# Fitting a nanobody to an ArsR-type domain

How can a binder cover greasy side chains while also satisfying the carboxylates and exposed backbone beside them? This site on a bacterial HTH arsR-type domain-containing protein posed that problem, since burying a polar group carries a cost unless a new partner replaces water. Every structure and binding outcome below was computed, not measured.

Target sequence: MSPRKCVNLESSESTPVPDRSQDDAELARLAWAIAHPARVRILRLLLAQEACVCGDLVSQLDLAQSTVSQHLKILKESGLVVGEIDGVKTCYGVNPAALRRLRVLIAEF

Starting nanobody: EVQLVESGGGLVQPGGSLRLSCAASGFFFFISPMSWVRQAPGKGLEWVATIGARGLSIYYVDSVKGRFTISRDNAKKSLYLQMNSLRAEDTAVYYCARLSADGKNPRTPEGISHRGQGTLVTVSS

Computed backbone of the complex, before any changes:
Amino acid sequence: MSPRKCVNLESSESTPVPDRSQDDAELARLAWAIAHPARVRILRLLLAQEACVCGDLVSQLDLAQSTVSQHLKILKESGLVVGEIDGVKTCYGVNPAALRRLRVLIAEF
Amino acid sequence: EVQLVESGGGLVQPGGSLRLSCAASGFFFFISPMSWVRQAPGKGLEWVATIGARGLSIYYVDSVKGRFTISRDNAKKSLYLQMNSLRAEDTAVYYCARLSADGKNPRTPEGISHRGQGTLVTVSS
Repeated sequence: MSPRKCVNLESSESTPVPDRSQDDAELARLAWAIAHPARVRILRLLLAQEACVCGDLVSQLDLAQSTVSQHLKILKESGLVVGEIDGVKTCYGVNPAALRRLRVLIAEF
Repeated sequence: EVQLVESGGGLVQPGGSLRLSCAASGFFFFISPMSWVRQAPGKGLEWVATIGARGLSIYYVDSVKGRFTISRDNAKKSLYLQMNSLRAEDTAVYYCARLSADGKNPRTPEGISHRGQGTLVTVSS
């Protein structure tokens, strides 16, 4: 038996919801950054490597270089990906602390 | 600025153990493969061990296999070398080395982008 119940939010029958506004914003930013199949694939490719990745990423994605660059910018701005200049190239990797943070924030649901 | 600071060297008897540490700063350690290299008195630089950025790929020169263990702690930005069953031929200055991202020769000087000042290990009775 699974009756549906609606909660009237104008009624104060439950405990107050804790203020999680900063965590909610952080979760929204991280989740938004991965909300594209290409960006999920980029994260998987970077995580498969035991070094930062220059150049090879574009060849594995079947996407235009400008499209890959746009996705990398989004991931970098979220903190999920970092980039370093090594000589004349930028090399990329995943920030594991940011991935852990995303897991923690989701697990709180 | 990239900095690599080695510690833990010293004088030890044959058969003894030492643990070397390297504190890294000025770069994203967690995306960087790292090596230990060493230089015995009057000799060239010798590659000892390499560990991948995530710690999943580990390689050693044959002369240290089974005796040395490379490890890393990415949260602490630290690289380690546990050295057991030490022999006189292990006497050297040991360097923590950051590998070049575009190099495919981690066992050569061209494959090293940065290294520290080194820590001296002396194995002598």

Numbering is sequential along each chain, with no antibody scheme. A script made each variant by swapping residues in the parent, the best design up to that point.

Initially, the binder's CDR1 laid Phe28, Phe30 and Ile31 around target Val82, and the CDR2 backbone hydrogen-bonded to target Glu50. In CDR3, Arg98 formed a salt bridge with target Glu84, while Ala101 met target Asp86 and Cys91.

## The Val82 patch and the Glu50 loop

The predicted verdict on I31D+G52R was greatly reduced binding. Binder Ile31 had rested against target Cys52, Val82, Glu84 and Gly93, while binder Gly52 had grazed target Glu50. The variant could not be placed reliably. Burying a carboxylate or crowding in an arginine could each have been responsible.

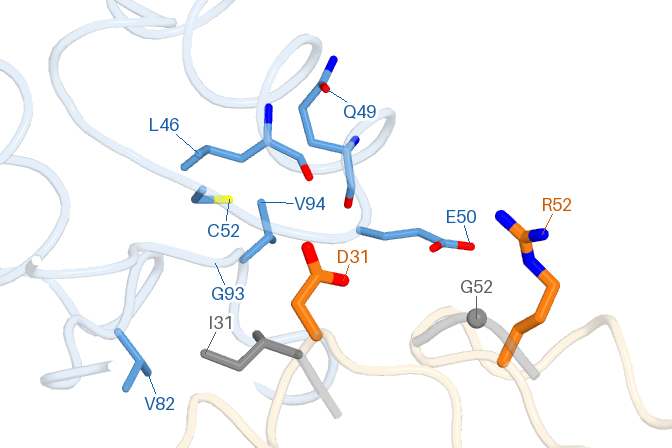
I31D+G52R near target Glu50, Cys52 and Val82, with old side chains gray, new ones orange and target residues blue. Throughout, dashed lines are the polar contacts of just the one model drawn; the text follows the consensus of the predictions, so the two can differ.

Following F28Y, the modelled complex was about equally stable, and the parent stayed. Tyrosine kept phenylalanine's packing against target Val82 and Glu84 and its backbone hydrogen bond to Glu84. The added hydroxyl found no target partner.

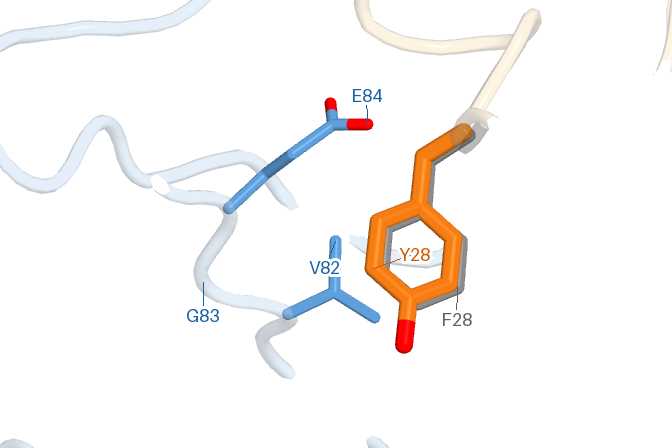
F28Y beside target Val82, Gly83 and Glu84.

The S57T variant seemed, in prediction, to bind about as strongly as the parent, and was not kept. Threonine preserved serine's contacts with target Glu50 and added a side-chain hydrogen bond, which perhaps only replaced one with water.

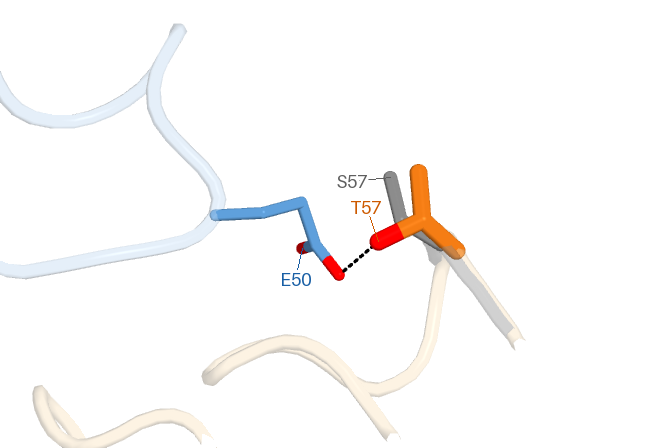
S57T beside target Glu50.

## CDR1 and the acidic strand

The computed verdict on S32W was improved binding, making this the parent. Serine had only brushed target Glu84. Tryptophan hydrogen-bonded to it and lay against target Cys52 and Asp86. An indole offers a broad face and an NH donor, which probably suited this mixed surface enough to outweigh some lost packing at binder Ile31 and Ala101.

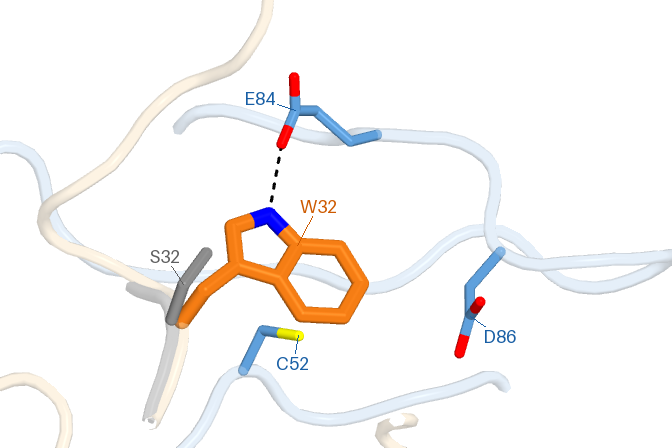
S32W among target Cys52, Glu84 and Asp86.

Following W32F+P33D, the complex was predicted to be far less stable, and no dependable arrangement emerged. Phenylalanine lacked the donor that tryptophan had offered target Glu84. Aspartate replaced a proline resting on target Ala51, bringing negative charge near Glu50. Either change might have been damaging.

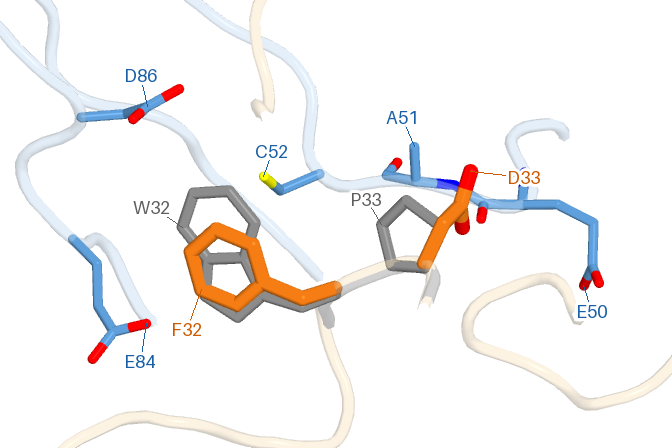
W32F+P33D laid onto the parent's pose, near target Glu50, Ala51, Glu84 and Asp86.

The F28Y+P33M variant was predicted to bind more strongly than the parent, and both swaps were carried forward. Binder Tyr28 kept the old contacts, while Met33 lay against target Glu50 where proline had touched Ala51. CDR3 gained too: Ser100 hydrogen-bonded to target Asp86, Ala101 met target Cys52, and Asp102 formed a salt bridge with target Lys89. The earlier neutrality of F28Y pointed toward methionine, though neither swap was isolated in this parent.

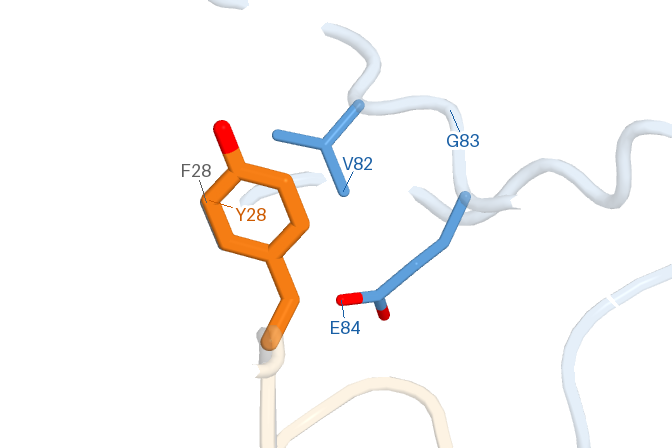
F28Y, from F28Y+P33M, beside target Val82 and Glu84.

## CDR2 and CDR3 at Glu50 and Asp86

For G52L+S113R, the modelled verdict was reduced binding. Both positions had hardly reached the target; now binder Leu52 touched target Glu50, and binder Arg113 formed a salt bridge with target Asp86. However, binder Ser57 and Ala101 lost packing against target Glu50 and Cys52, respectively. The new contacts may have displaced better ones.

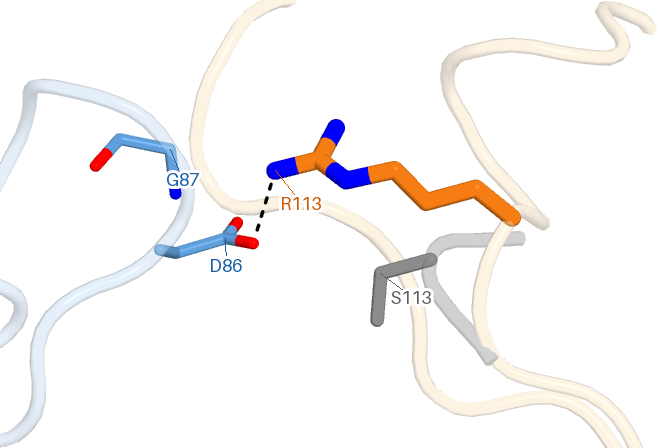
S113R beside target Asp86 and Gly87.

Following R54N+S100I, the computed complex was less stable. Binder Arg54 had hydrogen-bonded to target Leu47 and Glu50, which asparagine merely skimmed. Isoleucine lost serine's hydrogen bond to target Asp86, and binder Ala101 lost its own. Binder Asp102 traded its salt bridge for bonds to the target backbone, apparently too little compensation.

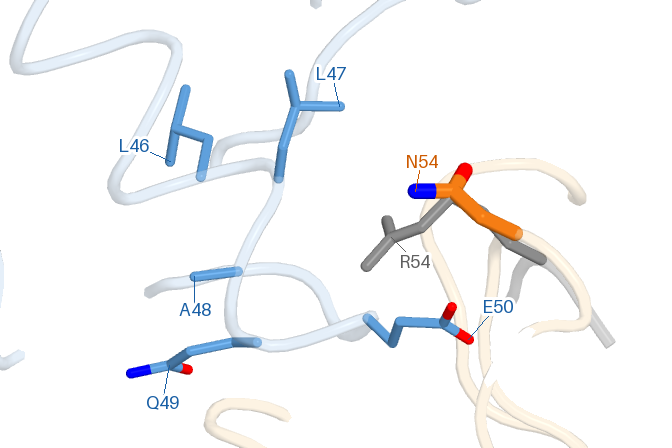
R54N near target Leu47, Gln49 and Glu50.

## Along the target from Leu47 to Cys52

The I31V+L56E variant was expected to bind far less strongly than the parent, and its placement was uncertain. Valine shortened a side chain that had reached target Val82. Glutamate replaced a leucine lying against target Glu50, so charge repulsion was a plausible but unisolated cause.

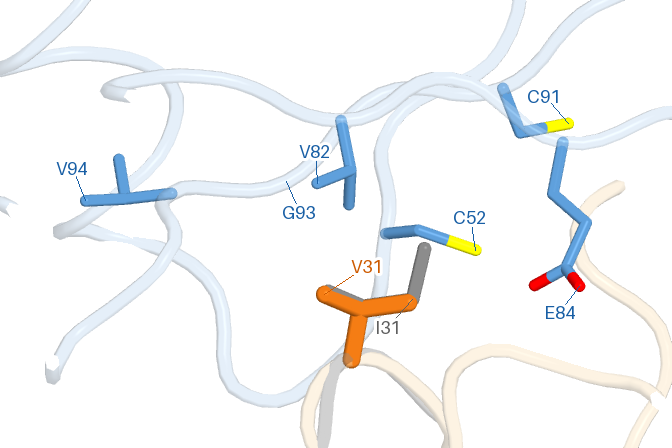
I31V laid onto the parent's pose, among target Cys52, Val82 and Gly93.

The predicted verdict on R54H+L56N was reduced binding. Both new residues kept their predecessors' contacts, and histidine added a hydrogen bond to the backbone of target Gln49. Yet binder Ile31 lost its backbone bond to target Cys52 and its contact with target Val82, suggesting that changes in CDR2 had unsettled CDR1.

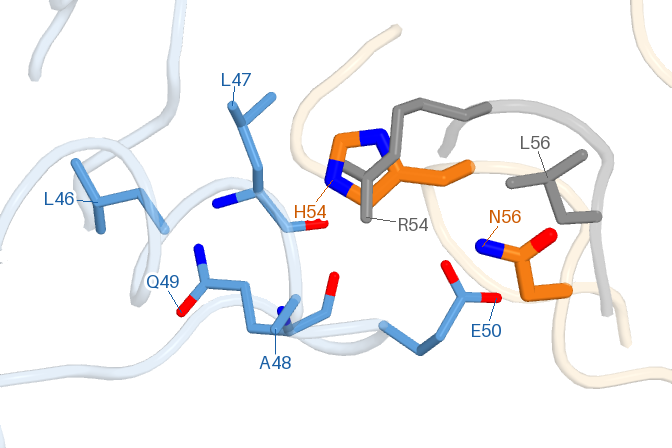
R54H+L56N near target Leu47, Gln49 and Glu50.

Following A53H+R54Y, the modelled complex was far less stable. Histidine kept alanine's backbone bond and added contacts along target Gln49, Glu50 and Ala51. Tyrosine touched target Leu47 without arginine's hydrogen bonds, and the backbones of binder Leu56 and Ser57 let go of target Glu50. Disrupting the cradle around that carboxylate probably outweighed the gains.

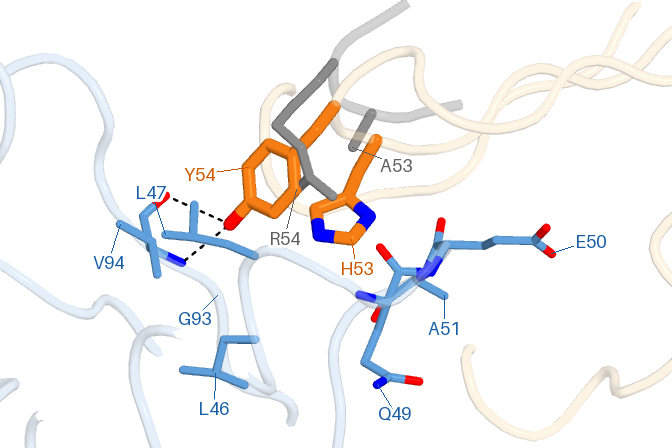
A53H+R54Y beside target Leu47, Gln49, Glu50 and Ala51.

The Y28V+L56Y variant seemed, by computation, to bind less strongly than the parent. Binder Val28 still met target Glu84 but no longer reached Val82, while binder Tyr56 reproduced leucine's contacts with target Glu50. Binder Ala101 also slipped off target Cys52. Thinner nonpolar packing was a possible explanation.

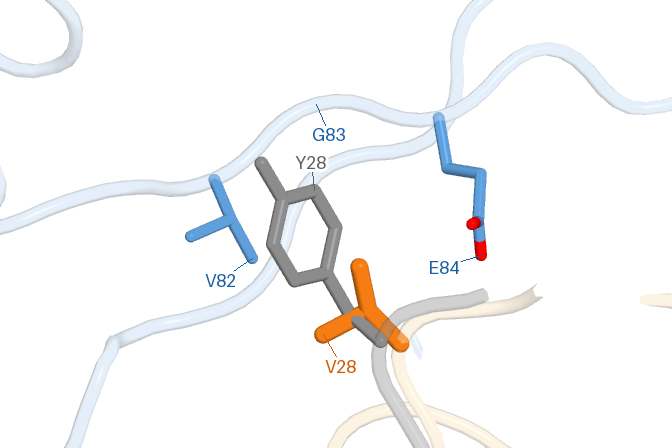
Y28V beside target Val82 and Glu84.

On I31V+M33F, the computed verdict was reduced binding. Valine retained isoleucine's backbone bond to target Cys52 but lost target Val82. Phenylalanine touched target Ala51 as well as methionine's partner, Glu50. Binder Asp102 also came close to the like-charged target Asp86, so lost packing and repulsion may both have mattered.

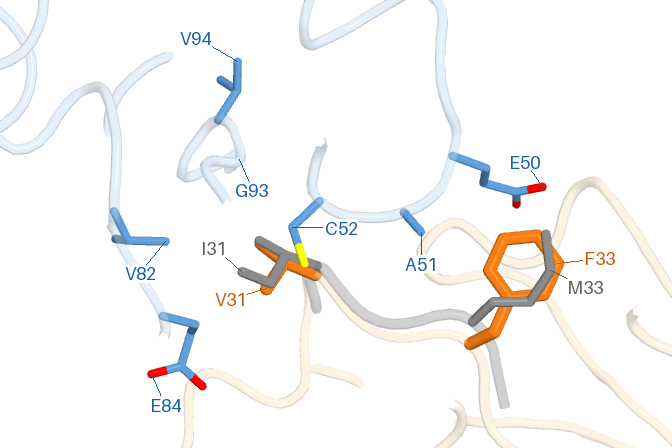
I31V+M33F among target Glu50, Ala51, Cys52 and Val82.

## CDR3 and the edges of the site

Following S100R+T108S, the predicted complex was more stable, and this variant became the parent. Arginine gave up serine's hydrogen bond to target Asp86 and scarcely touched it; binder position 108 had no lasting target contact before or after. Binder Asp102, however, left target Lys89 and hydrogen-bonded to the backbone of target Cys52 and Cys54, while binder Ala101 gained packing against target Asp86.

Asp102 had shifted similarly in R54N+S100I, but this time binder Ala101 and Arg54 kept their hydrogen bonds. The benefit probably came indirectly, through loop shape, and could not be assigned to either swap.

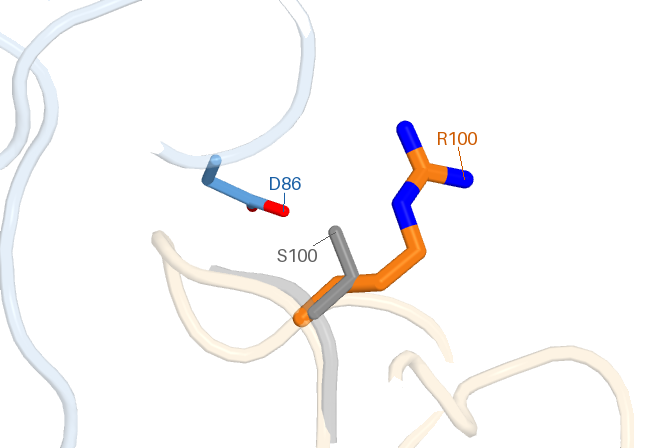
S100R beside target Asp86.

The G26I+G103P variant was predicted to bind far less strongly than the parent. Binder position 26 still only grazed target Glu84, while Pro103 settled against target Ala51, which glycine had brushed. Packing increased elsewhere too, so the contacts did not explain the result. Either glycine may have allowed a backbone shape that its replacement could not.

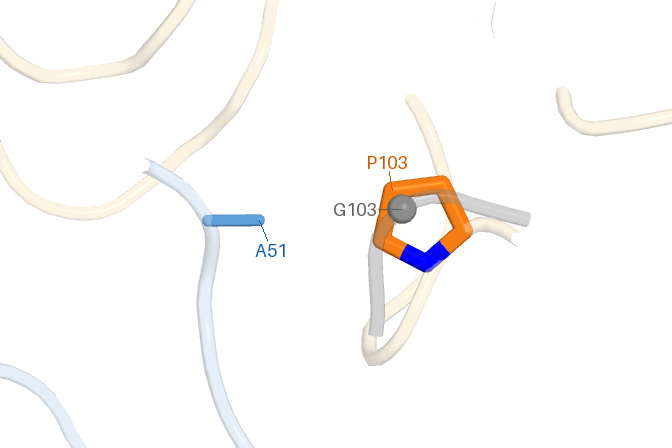
G103P beside target Ala51.

The modelled verdict on L56R+D102G was reduced binding. Arginine kept leucine's contacts with target Glu50 without forming a salt bridge. Glycine preserved the backbone bond to target Cys52 but lost aspartate's hydrogen bond to target Cys54 and its packing against target Cys54 and Leu57. This suggested, without isolating it, a role for the aspartate side chain.

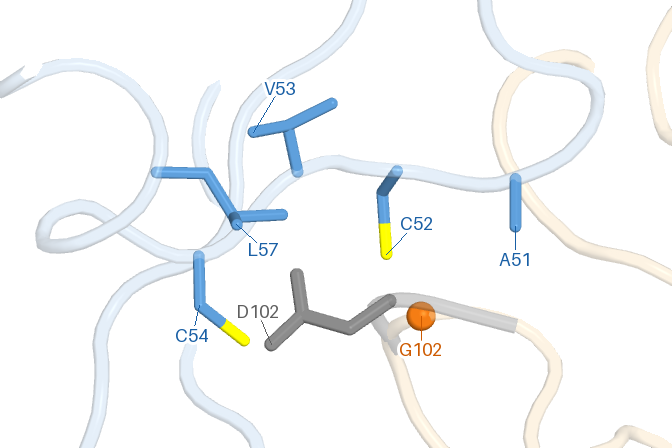
D102G near target Cys52, Cys54 and Leu57.

## The whole interface

The best design carried F28Y+S32W+P33M+S100R+T108S. It was predicted to bind far better than the starting nanobody, with a confidently modelled interface.

Final sequence: EVQLVESGGGLVQPGGSLRLSCAASGFYFFIWMMSWVRQAPGKGLEWVATIGARGLSIYYVDSVKGRFTISRDNAKKSLYLQMNSLRAEDTAVYYCARLRADGKNPRSPEGISHRGQGTLVTVSS

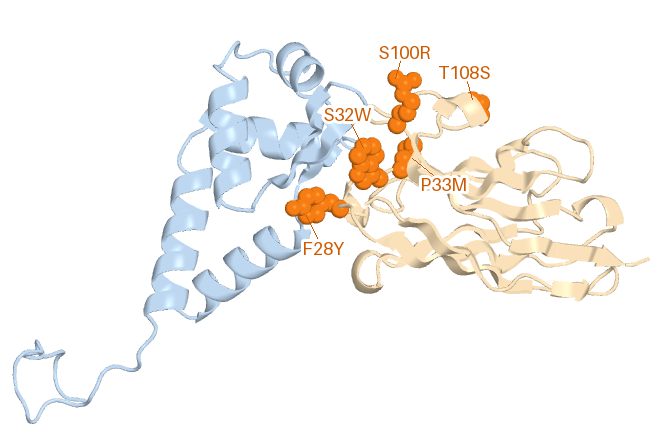
The final complex, with the target pale blue, the binder pale orange and side chains that differ from the start as orange spheres.

In CDR1, the predictions favored large hydrophobic side chains: an aromatic at 28, Phe30 and Ile31 around target Val82, and Met33 against target Glu50. Tryptophan at 32, the only swap shown to help on its own, combined packing with a hydrogen bond to target Glu84.

In CDR2, they favored an intact backbone cradle from Ala53 to Ser57 around target Glu50, with Arg54 reaching the backbone of target Leu47 and either serine or threonine at 57. In CDR3, they favored a small Ala101 against target Cys52, Asp86 and Cys91, and Asp102 bonded to the target's loop backbone.

Mostly on the evidence of paired swaps, the predictions argued against acidic residues at binder positions 31, 33 and 56, shorter side chains at 28 and 31, bulk at 52 and 53, and replacing Arg54 or the Gly26 and Gly103 pair. Added contacts were generally a poor trade when they cost the backbone hydrogen bonds already in place.